Mutational analysis of a minibinder designed against acylphosphatase

The target was acylphosphatase from Archaeoglobus fulgidus.

Target sequence: MIALEIYVSGNVQGVGFRYFTRRVARELGIKGYVKNLPDGRVYIYAVGEELTLDKFLSAVKSGPPLATVRGVEVKKAEIENYESFEVAY

Starting binder sequence: GLTLKVTQKVKGNIYTWTFDVDDDGKKAKLRIEVEEDKKGNAKVKKVEASKKSKLLEAILKQFLKAKTIDDVVMFVDQIADNPKLLYELAKQ

Structure prediction before any mutation:
């Protein structure tokens, strides 16, 4: 189990990105949250197995149909306990 | 202009959303508690509104139509990104 902070840049707000991210994370059993940042990026905190997080990152890089993902920054983070994966505001 | 602030809390299978609407200084707050059952179905359990508002009524109407938590999350995501959608929903 590892924890990641993920910053997604591009045309990623107002395109259903948070909803998409929540569905993918829950299907994979990843815990954490996703939120929009004031600078236009999407922030994701994700906890899961390394191989599962690789699948999750691949989905995030593709994004939902209306999104254009131009960059994804990933940082290792401390594990925090979450019961599920949810949208945050 | 129209602004919308959304807060969400989750405890077990109970989701609580709070909506703070500011329509050119006309402020209103709506709090909705939703229970998710084991099949993923959503049931509105509690509603608290600071006052009567067409915009709050539009939000509540969409929550009452939703079948699943996924439906609710999608709707909230849409209006959080584009609060002006509430004007169109309130016309219905």
């Amino acid at each position: 189990m590892i924890a990641l902070e993920i910053y997604v840049s591009g045309n990623v707000q107002g395109v259903g990105f948070r909803y998409f991210t929540r569905r993918v994370a829950r299907e994979l059993g990843i815990k954490g949250y996703v939120k929009n940042l004031p600078d236009g990026r999407v922030y994701i905190y994700a906890v899961g197995e390394e191989l599962t997080l690789d699948k999750f990152l691949s989905a995030v890089k593709s994004g939902p149909p209306l999104a254009t993902v131009r960059g994804v920054e990933v940082k290792k983070a401390e594990i925090e306990n979450y019961e599920s994966f949810e949208v945050a505001y | 202009g129209l602004t919308l602030k959304v807060t969400q809390k989750v405890k077990g299978n109970i989701y609580t959303w709070t909506f703070d609407v500011d329509d050119d200084g006309k402020k209103a707050k709506l709090r909705i508690e939703v229970e998710e059952d084991k099949k993923g179905n959503a049931k509105v359990k509690k509603v608290e509104a600071s006052k009567k508002s067409k915009l709050l009524e539009a939000i509540l109407k969409q929550f009452l139509k939703a079948k699943t938590i996924d439906d609710v999350v999608m709707f909230v995501d849409q209006i959080a990104d584009n609060p002006k959608l509430l004007y169109e929903l309130a016309k219905q």

All structures and outcomes described here were predicted by a model and were not verified by experiment.

The binder variant Val10Lys/Trp17Tyr/Gln62Asn scored above the starting design and became the baseline. Val10, on the binder's first strand, had rested against target Glu86. Lys10 kept that contact, touched target Ser84 and formed a salt bridge with target Glu83. Binder positions 17 and 62 made no stable target contact before or after, so a positive charge beside this acidic loop was the likeliest explanation, although the mutations were not separated.

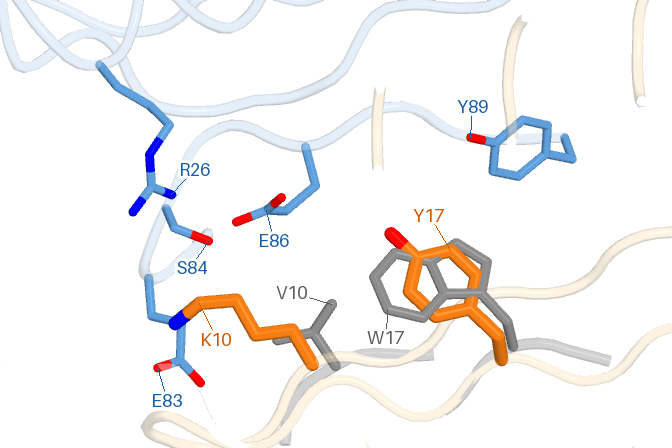
Val10Lys and Trp17Tyr with target Glu83, Ser84 and Glu86, showing old side chains in gray, new ones in orange and target residues in blue. Each close-up shows one of several predicted models, with close polar atoms joined by dashes; some don't hold up in repeat predictions, and the text doesn't count them.

Gln8Ile/Val76Ile/Asp77Glu scored far below the baseline. All three original residues had contacted target Tyr89. Binder Gln8 had also hydrogen-bonded to the backbone of target Val87, while Asp77, on the binder's second helix, had engaged target Arg18 through a salt bridge and target Tyr19 through its backbone. The variant could not be placed reliably on the target, and no single mutation could be blamed.

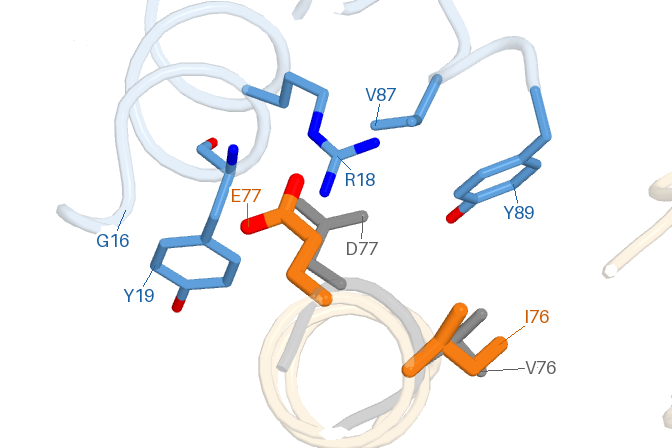
Asp77Glu and Val76Ile laid onto the earlier pose, with target Arg18, Tyr19 and Tyr89.

Asp77Pro alone was expected to hurt severely, and gave no dependable model of the complex. Proline lacks the carboxylate that had paired with target Arg18, and may also have distorted the binder's second helix.

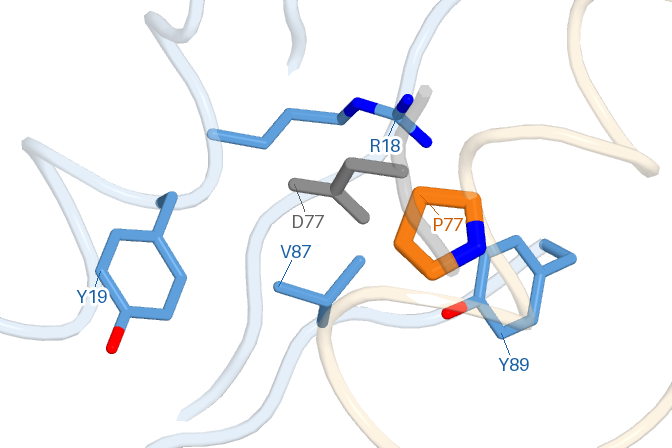
Asp77Pro with target Arg18, Tyr19, Val87 and Tyr89.

With Met74Asp/Asp77Glu/Asp81Glu, the design scored far below the baseline, and its placement was uncertain. Binder Met74 had lain against target Tyr19, and binder Asp81 had formed a salt bridge with target Arg18 and hydrogen bonds to target Asn36 and the Gly14 backbone. Longer acids may have fitted the polar site poorly, or a charge at binder position 74 may have spoiled the packing.

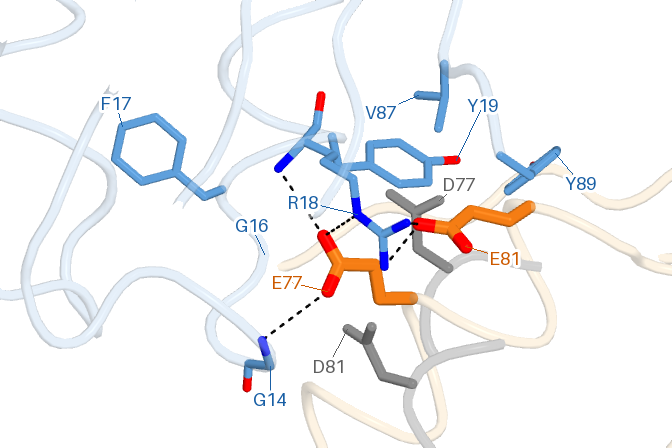
Asp77Glu and Asp81Glu with target Gly14, Arg18, Tyr19 and Tyr89.

Val6Phe, on the first strand, was expected to hurt greatly. The valine had packed around target Tyr89 together with binder Gln8, Val76 and Ala80. No trustworthy arrangement emerged with phenylalanine, perhaps because this cluster had no room for another ring.

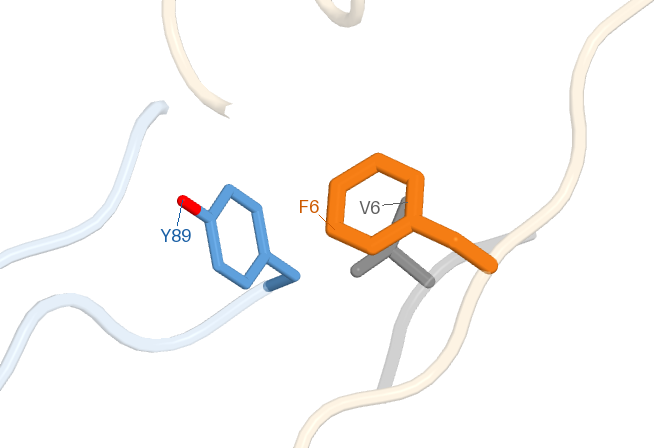
Val6Phe with target Tyr89.

Lys10Ile scored below the baseline. Isoleucine still touched target Glu86 but lost the salt bridge to target Glu83 and the contact with Ser84. Elsewhere, binder Tyr15 lost its hydrogen bond to target Arg22, and binder Val73 its packing against target Tyr19. Nonpolar contact alone appeared to serve the acidic loop less well than lysine did.

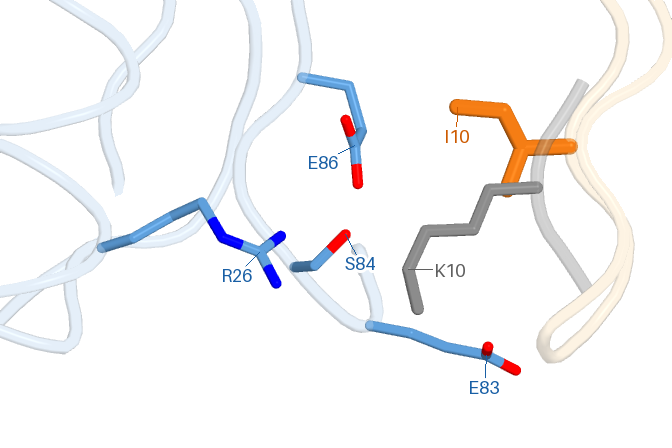
Lys10Ile with target Glu83, Ser84 and Glu86.

The pair Tyr15His/Asp70Asn scored far below the baseline. Binder Tyr15 had hydrogen-bonded to target Arg22 and Glu86, and binder Asp70 had formed salt bridges with target Arg22 and Arg23. The model could not position the variant with confidence. The shorter reach of histidine, the lost negative charge, or both could have been responsible.

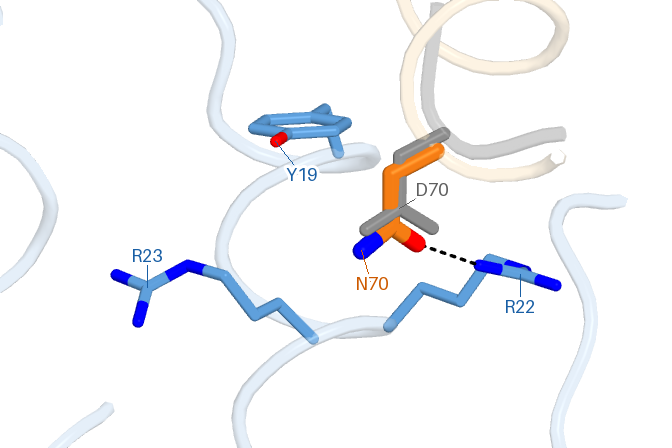
Asp70Asn with target Tyr19, Arg22 and Arg23.

Asp77Asn/Asp81Glu was expected to hurt substantially. Both aspartates had paired with target Arg18, but the mutated binder sat differently. Its Asn77 hydrogen-bonded to the backbone of target Val15 and Leu66, its Glu81 paired with target Arg23, and both touched target Pro65. The shift suggested that the original pair helped to set the binder's orientation.

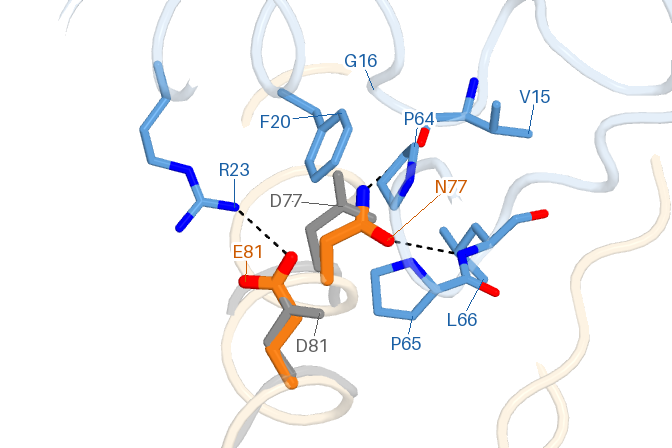
Asp77Asn and Asp81Glu, with the old binder laid onto the new pose beside target Val15, Arg23, Pro65 and Leu66.

Met74Lys scored about level with the baseline and was not retained. Lysine lay against target Tyr19 as methionine had, presumably because its long aliphatic stem offered the ring a similar surface.

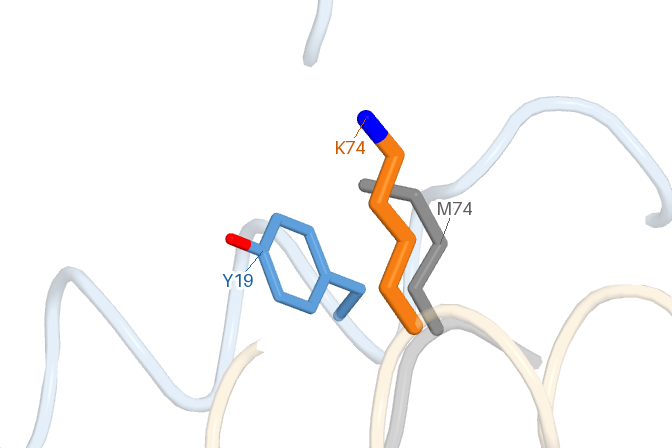
Met74Lys with target Tyr19.

Gln8Leu was expected to help and was carried into the baseline. Leucine gave up the hydrogen bond to the backbone of target Val87 but stayed against target Tyr89, while binder Lys10 lost its contact with target Ser84. A fully nonpolar neighbor for the aromatic ring plausibly outweighed these losses.

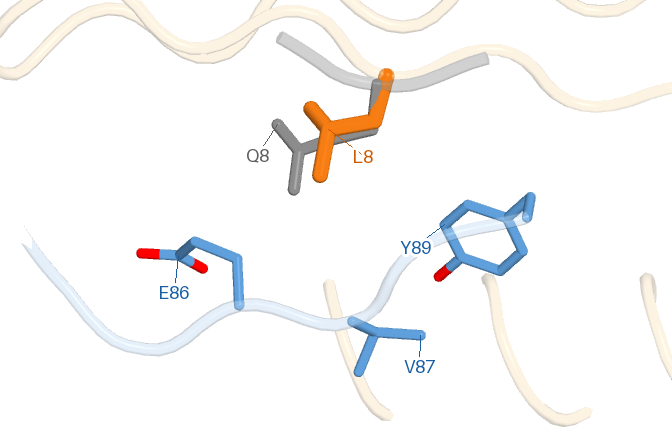
Gln8Leu with target Glu86, Val87 and Tyr89.

Lys10Tyr/Glu36Trp scored far below the new baseline, in which binder Lys10 rested on target Glu86 and binder Glu36, on the third strand, formed a salt bridge with target Arg26. Both mutations replaced a complementary charge with a bulky ring. No reliable complex was predicted, and their effects could not be told apart.

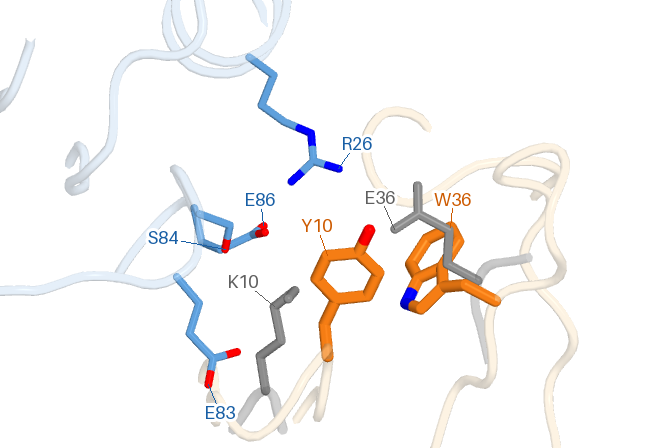
Lys10Tyr and Glu36Trp laid onto the earlier pose, with target Arg26, Glu83 and Glu86.

Val73Phe was expected to hurt badly and left the binder's position unresolved. The valine, on the second helix, had fitted against target Tyr19 and Arg22, where a phenyl ring was probably too large.

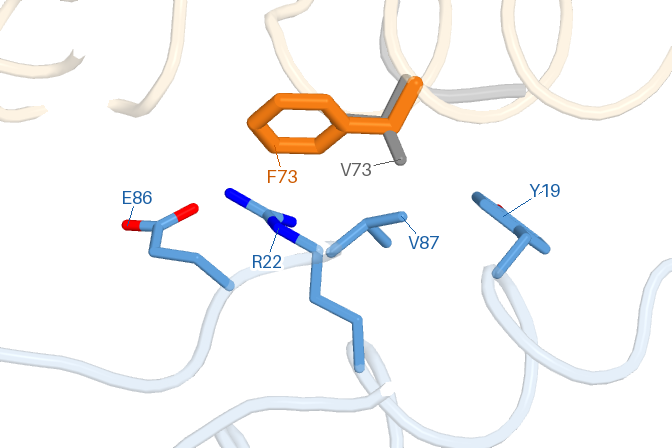
Val73Phe with target Tyr19, Arg22, Glu86 and Val87.

The Asp70Gln variant scored far below the baseline. Aspartate had packed against target Tyr19 and formed salt bridges with target Arg22 and Arg23, whereas glutamine only grazed these residues. This basic stretch of target helix appeared to favor a negative partner.

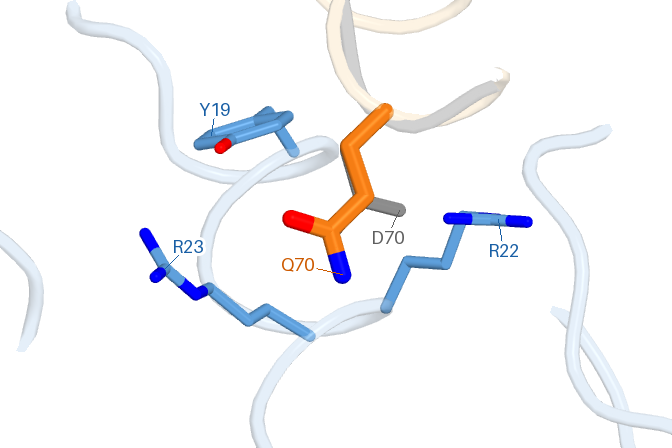
Asp70Gln with target Tyr19, Arg22 and Arg23.

Lys10Gln was expected to hurt greatly, although glutamine still touched target Glu86. Binder Asp70 lost its salt bridge to target Arg23, and binder Asp77 its hydrogen bonds to target Tyr89 and the Tyr19 backbone. Removing the positive charge may have loosened the fit, but the local contacts did not explain these distant changes.

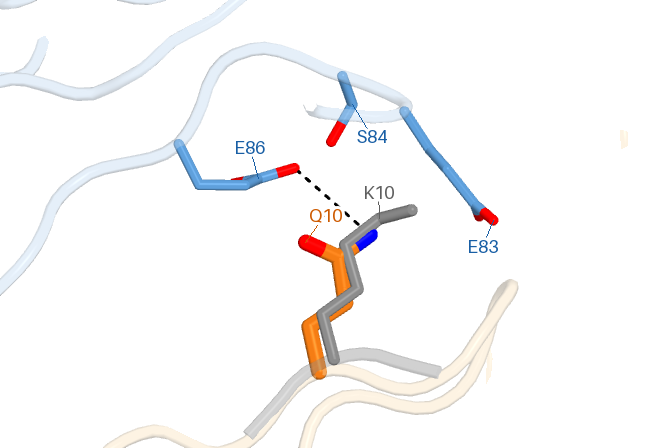
Lys10Gln with target Glu83, Ser84 and Glu86.

The charge reversal Lys10Glu scored far below the baseline. Glutamate brought a like charge close to target Glu86 and paired with target Arg26, which lost its salt bridge to binder Glu36. Binder Asp77 again lost its hydrogen bonds to target Tyr19 and Tyr89. The new salt bridge thus seemed only to displace an existing one, at the price of repulsion.

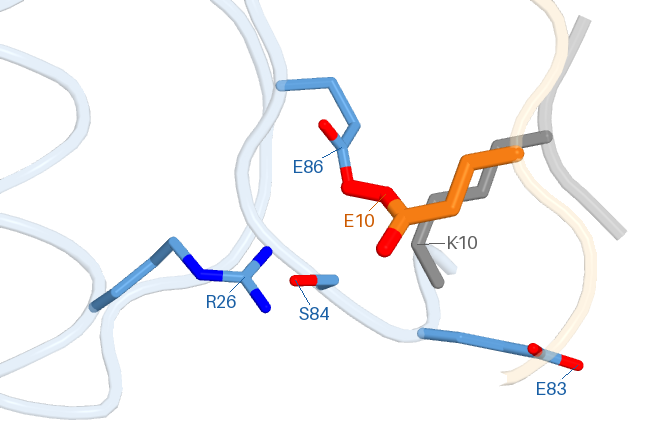
Lys10Glu with target Arg26, Glu83 and Glu86.

Val76Ser/Asp77Pro/Ala80Ser was expected to hurt severely and yielded no credible placement. Binder Val76 and Ala80 had given target Tyr89 nonpolar contacts, and binder Asp77 had hydrogen-bonded to it. Because the proline had been highly damaging alone, little could be learned about the serines.

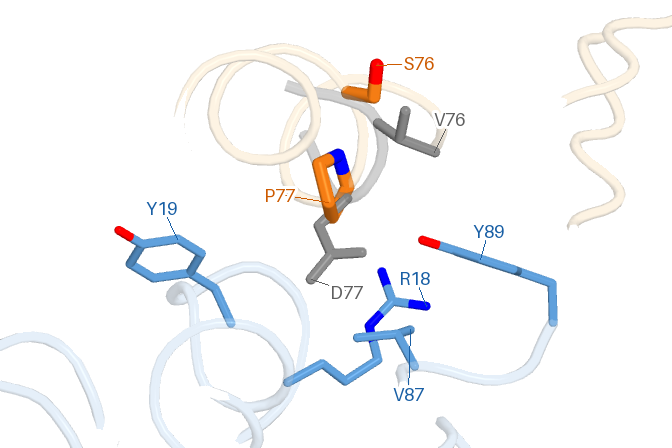
Asp77Pro and Val76Ser laid onto the earlier pose, with target Arg18, Tyr19 and Tyr89.

With Glu36Val/Met74Gly, the binder scored far below the baseline. Valine made no lasting contact in place of the salt bridge to target Arg26, and glycine scarcely reached target Tyr19, where methionine had packed. Either loss could have mattered, as could the tendency of glycine to destabilize helices.

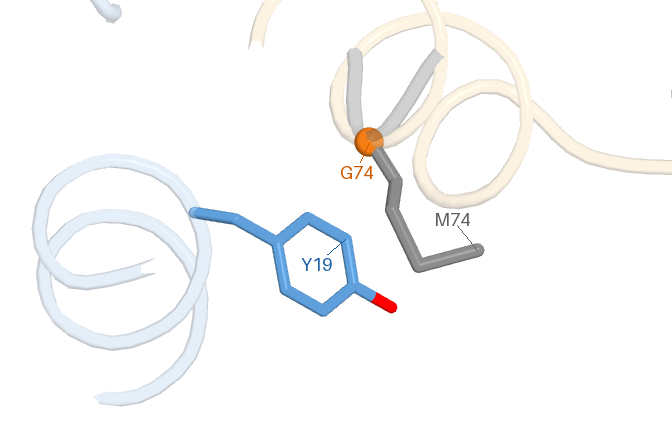
Met74Gly with target Tyr19.

Asn82Tyr/Lys84Glu scored above the baseline, and both mutations were kept. Asn82, in a binder loop, had made no stable target contact, whereas tyrosine lay against target Gly14 and hydrogen-bonded to its backbone. Glycine leaves its backbone accessible to a ring, so this added contact was the likelier cause. Binder position 84 had no persistent target contact in either form, though an indirect contribution was not excluded.

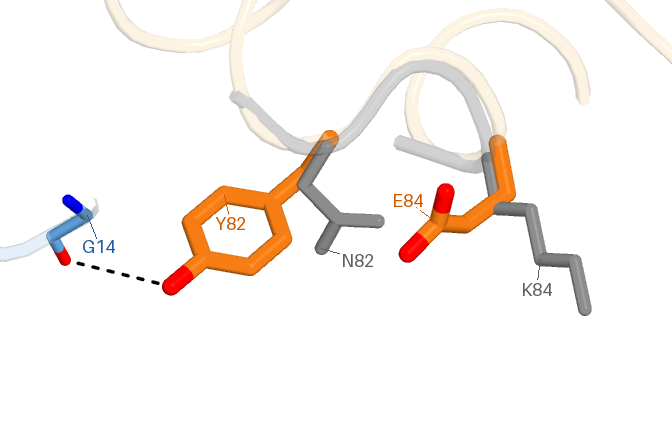
Asn82Tyr and Lys84Glu with target Gly14.

The best design overall carried Gln8Leu/Val10Lys/Trp17Tyr/Gln62Asn/Asn82Tyr/Lys84Glu. It scored far above the starting design, and its interface was predicted with confidence.

Final binder sequence: GLTLKVTLKKKGNIYTYTFDVDDDGKKAKLRIEVEEDKKGNAKVKKVEASKKSKLLEAILKNFLKAKTIDDVVMFVDQIADYPELLYELAKQ

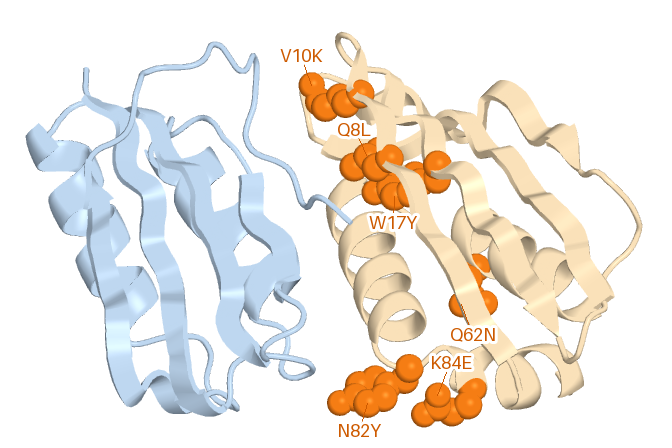
The final complex, with the target in pale blue, the binder in pale orange and side chains that differ from the start as orange spheres.

Taken together, the predictions favored a binder that matched the target's charges. Binder Asp70 faced target Arg22 and Arg23, binder Asp77 and Asp81 engaged target Arg18 and its surroundings, and binder Glu36 met target Arg26, although binder positions 36 and 81 were never tested alone. At the target's acidic Glu83 and Glu86, lysine was preferred in binder position 10, while binder Tyr15 linked target Arg22 and Glu86.

The predictions also favored aliphatic packing around the target's tyrosines: binder Val6, Leu8, Val76 and Ala80 against target Tyr89, and binder Val73 with a long side chain at 74, either methionine or lysine, against target Tyr19. Tyrosine at binder position 82 appeared to extend the interface usefully at target Gly14. The binder changes they disfavored were phenylalanine at 6 or 73, proline at 77, loss of the acid at 70, a neutral or acidic residue at 10, and combinations that lengthened or neutralized the aspartates beside target Arg18.